Target, an L7Ae/L30e/S12e/Gadd45 family ribosomal protein from Sporomusaceae: MSLQEQRVISLLGLAQRAGRLISGEVAVRKAMQQKKVELLLIAADASANTRKSYQDAAAYYGVTYILFSSKLEMGEGIGKAHRAAVALTDKGFAARVQELVRQSEMNMGVD

Starting binder, a nanobody: EVQLVESGGGLVEAGGSLRLSCVASGLRFGTYAMAWFRQVPGQEREFVSHIESDGDDIYYADSVKGRFTISRDNAKNAMYLQMNELKPDDTAVYYCAATRIQPPGRLTEEQAFFWGQGTQVTVSS

The target site combines strand residues Y65 to F68, the preceding loop, and helical surfaces around K52 and E105. Numbering runs sequentially along each chain, not by an antibody scheme. All structures and outcomes here are computed, and none is measured. Each trial mutates the incumbent, the best binder so far, and is compared with it.

Trial 1. How do P104N and F113V alter predicted recognition of the target?

Result: Recognition worsens sharply. In the incumbent's CDR3, P104 rests on target G62, V63 and T64, and F113 on target V101, R102 and E105. The variant cannot be placed reliably, and either lost ring could be responsible.

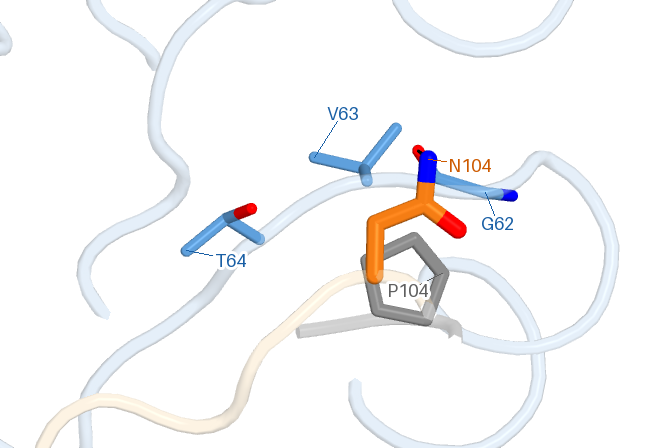
P104N beside target G62, V63 and T64, with the old side chain gray, the new one orange and target residues blue. In every panel, a dashed line is a polar contact in that particular model; some don't hold up in repeat predictions, and the text doesn't count them.

Trial 2. If the Y32R/F113T variant were made, would it be expected to lose grip?

Result: Yes, its grip would loosen. The pair removes the CDR1 tyrosine that hydrogen-bonds to target E105 and the CDR3 ring lying against that same glutamate. The variant's position is too uncertain to reveal new contacts.

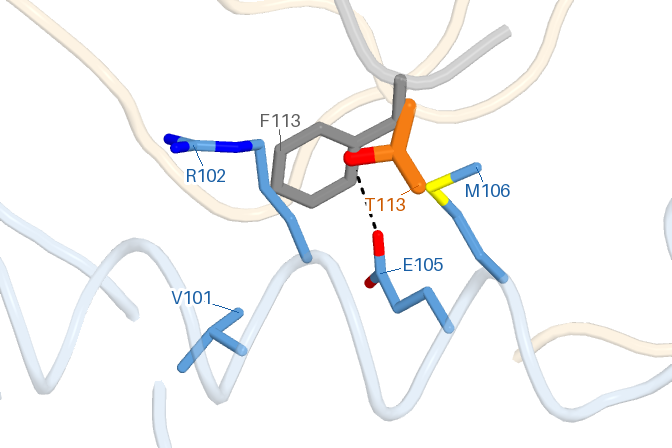
F113T beside target V101, R102, E105 and M106.

Trial 3. Is predicted binding lost with P103L and A112Q?

Result: Yes, it declines steeply. In the incumbent's CDR3, P103 grazes target T64 and A112 hydrogen-bonds through its backbone to target R102. No dependable binding arrangement emerges, so a disturbed loop shape is only a guess.

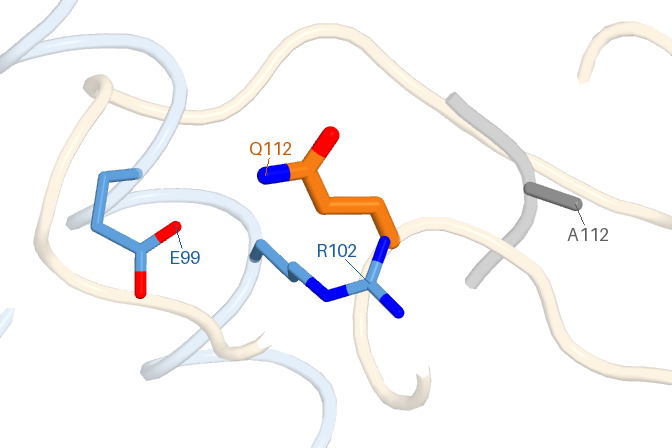
A112Q, laid onto the earlier design's pose, beside target E99 and R102.

Trial 4. What do S53T and P104F do to modelled recognition?

Result: It becomes much worse. Binder S53, in CDR2, only brushes the target, whereas P104 sits against its loop. The variant finds no convincing placement. Phenylalanine may be a poor substitute for compact, rigid proline, though S53T could contribute.

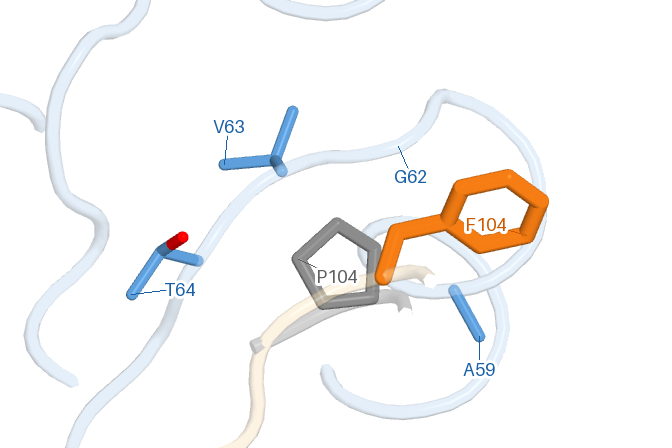
P104F beside target A59, G62, V63 and T64.

Trial 5. Would R100Y with P104E be expected to weaken the binder's hold?

Result: Yes, greatly. The incumbent's R100, in CDR3, forms a salt bridge with target E105 and a hydrogen bond to the backbone of target L67. Its charge goes along with the proline, and the variant's docking is unresolved.

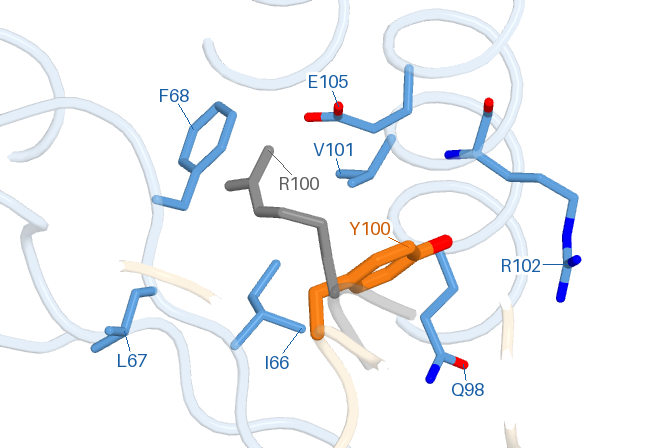
R100Y beside target L67, V101 and E105.

Trial 6. Does computed binding fall with S53A and D56T?

Result: Yes, it declines. In CDR2, A53 retains only a glancing contact with target L67. Binder D56 formed a salt bridge with target K52, which neutral threonine merely skims. That loss may outweigh any relief of repulsion from the target's own D56.

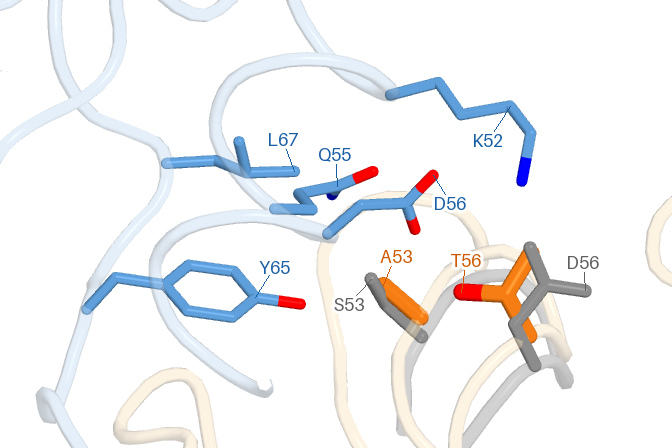
D56T and S53A beside target K52, D56, Y65 and L67.

Trial 7. How does D57T change predicted recognition?

Result: It improves greatly, and this variant becomes the incumbent. Either side chain at this CDR2 position only grazes target A59. Elsewhere, binder D54 gains a salt bridge with target K52, binder Y32 settles against target E105, and the D56 residues of the two chains separate. Shedding an unpaired charge plausibly lets this acidic loop sit better.

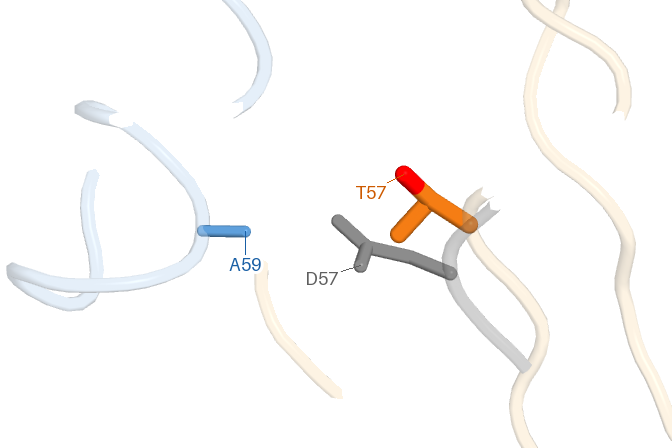
D57T beside target A59.

Trial 8. If the G26P variant were made, would its predicted grip slacken?

Result: Yes, it would loosen. Neither residue at this CDR1 position touches the target consistently. Binder I101 gains contact with target I66, but binder Y32 and D54 stop packing against target E105 and Q55, respectively. Proline may restrict the backbone, an indirect effect the contacts cannot confirm.

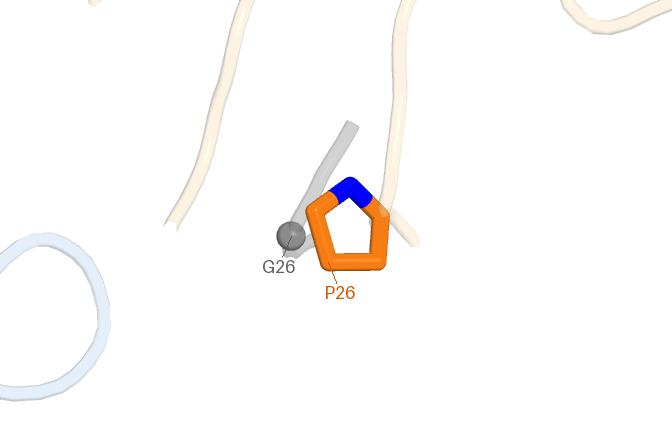
G26P, with no target residue close enough to be drawn.

Trial 9. Is modelled binding lost with E52L and Q102N?

Result: No, it strengthens, and both mutations are kept. In CDR2, L52 gives up the glutamate's hydrogen bond to target Y65, and binder S53 supplies one instead. In CDR3, N102 preserves backbone pairing and packing with that tyrosine, while its shorter amide bonds to the tyrosine's backbone. Either mutation could account for the gain.

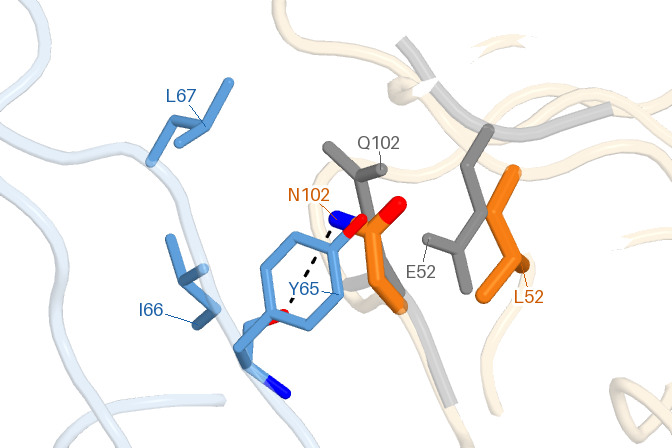
Q102N and E52L beside target Y65, I66 and L67.

Trial 10. How does Y32R alone alter computed recognition?

Result: Recognition worsens. Arginine makes a salt bridge with target E105, replacing tyrosine's hydrogen bond and packing. Binder A112 also loses its bond to target R102, and binder F114 leaves target M106. Charge pairing apparently cannot make up for the tyrosine's fit.

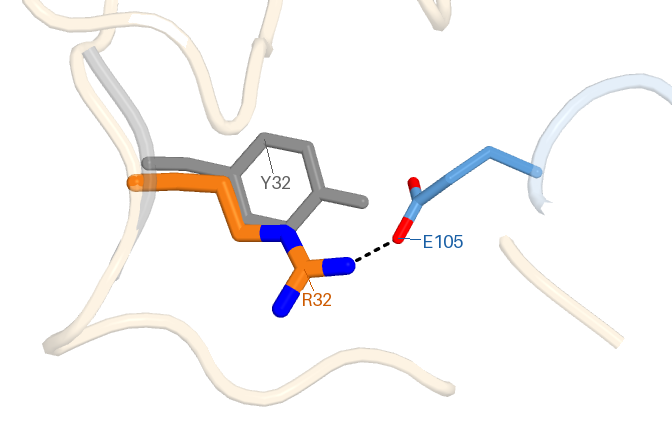
Y32R beside target E105.

Trial 11. Would the Y32W/R100H variant be expected to lose grip?

Result: Yes, by a wide margin. W32 lies against target E105 without hydrogen-bonding to it. H100 touches target V101 and R102 but loses arginine's salt bridge and its bond to target L67. The backbones of binder E110 and A112 also release target R102. New packing elsewhere seems a poor exchange for these polar links.

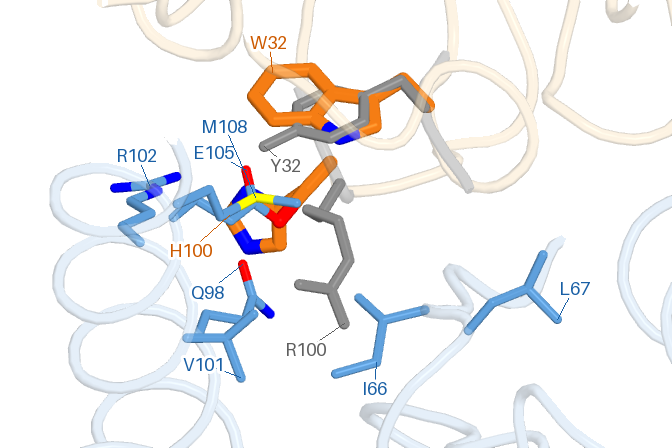
R100H and Y32W beside target L67, V101, R102 and E105.

Trial 12. Does predicted binding suffer with G30A and R100G?

Result: Yes, severely. A30 in CDR1 brushes target L67 just as glycine did. G100 has no side chain to reach target E105 or L67, and only skims target Y65 and I66. Losing arginine is the likelier cause, although it is not tested alone.

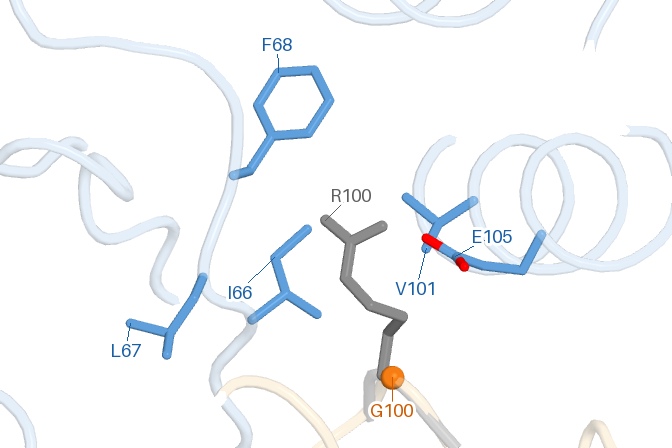
R100G beside target I66, L67, V101 and E105.

Trial 13. What happens to modelled recognition with Y32F and D54E?

Result: It worsens. F32 still rests on target E105 but lacks the hydrogen-bonding hydroxyl. In CDR2, the longer E54 trades packing against target Q55 for a salt bridge with target R51, and binder S53 loses its bond to target Y65. The missing hydrogen bonds may cost more than the bridge returns.

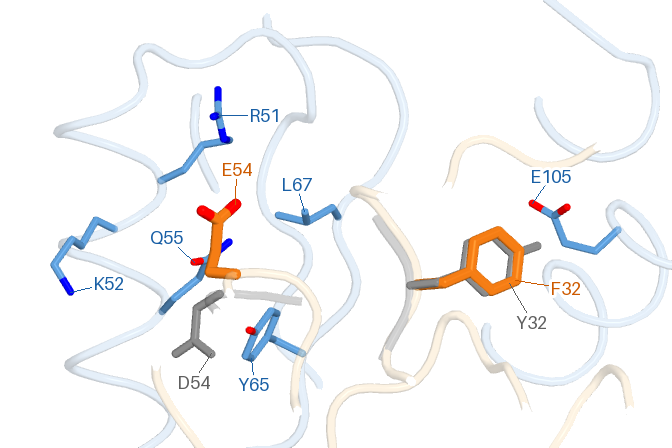
D54E and Y32F beside target R51, Q55, Y65 and E105.

Trial 14. If the S53F/F113W variant were made, would its expected hold weaken?

Result: Yes, markedly. F53 lies against target Q55, Y65 and L67 but cannot make serine's hydrogen bond. W113 keeps phenylalanine's partners, while binder P104 slips off target T64 and binder E110 releases target R102. The extra bulk may displace CDR3.

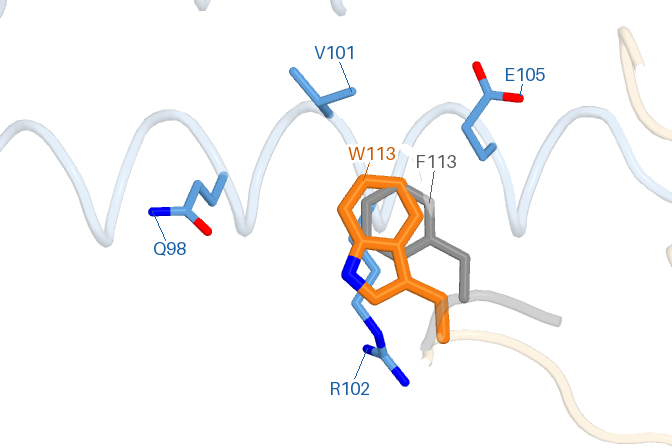
F113W beside target Q98, V101, R102 and E105.

Trial 15. Is computed binding lost with T31L and I101L?

Result: No, it increases, and both mutations are carried forward. L31 in CDR1 keeps threonine's contact with target L67, a natural partner for a nonpolar side chain. L101 in CDR3 retains target Q98 and adds target I66. Binder R28 gains salt bridges with target E5 and E105, and binder N102 bonds further to target Y65. Better hydrophobic fit may help, but the mutations' shares cannot be separated.

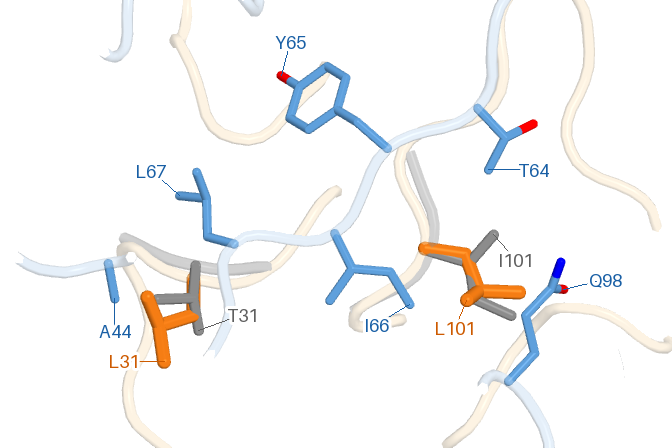
I101L and T31L beside target I66, L67 and Q98.

Trial 16. How does N102T alter predicted recognition?

Result: It worsens greatly. T102 keeps backbone pairing and packing with target Y65 but loses asparagine's other hydrogen bonds to it. Binder S53 switches from target Y65 to Q55, and binder Y32 stops packing against target E105. Both glutamine and asparagine offer an amide here, and threonine's hydroxyl probably lacks the reach to replace it.

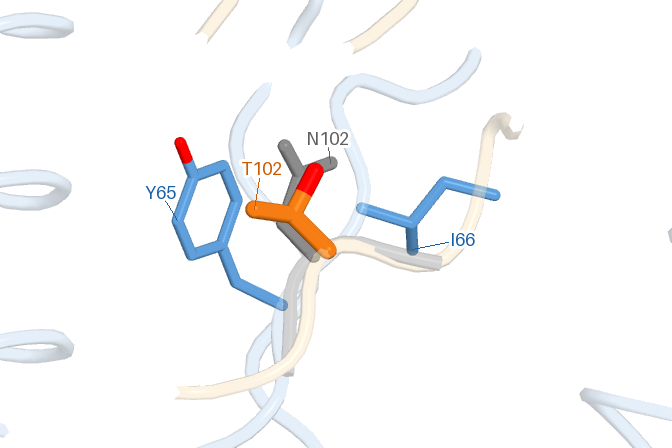
N102T beside target Y65 and I66.

The overall best comes from trial 15. It carries T31L, E52L, D57T, I101L and Q102N, has a confidently modelled interface, and is predicted to bind far better than the start.

Final sequence: EVQLVESGGGLVEAGGSLRLSCVASGLRFGLYAMAWFRQVPGQEREFVSHILSDGDTIYYADSVKGRFTISRDNAKNAMYLQMNELKPDDTAVYYCAATRLNPPGRLTEEQAFFWGQGTQVTVSS

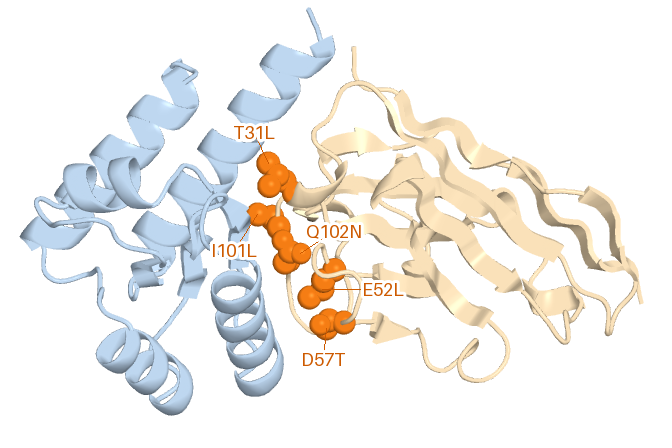
The whole final complex, with the target pale blue, the binder pale orange and side chains that differ from the start as orange spheres.

The predictions favor a binder that pairs with the target's strand while engaging the helix bearing E105. Target Y65 is best served by an amide at binder 102 and a small hydroxyl at 53. Target E105 is met by binder Y32, R100 and R28. Leucines at binder 31 and 101 cover target L67 and I66, binder P104 fits the target loop, and binder F113 lies across the helix. In CDR2, the predictions favor keeping D54 and D56 to face target K52, with neutral residues at 52 and 57.

They disfavor proline at binder 26, arginine at 32 and threonine at 102. Every variant replacing binder S53, R100, P104 or F113 also fares worse, though always with a second mutation present. Above all, the predictions argue against giving up well-placed hydrogen bonds for extra bulk or a new salt bridge.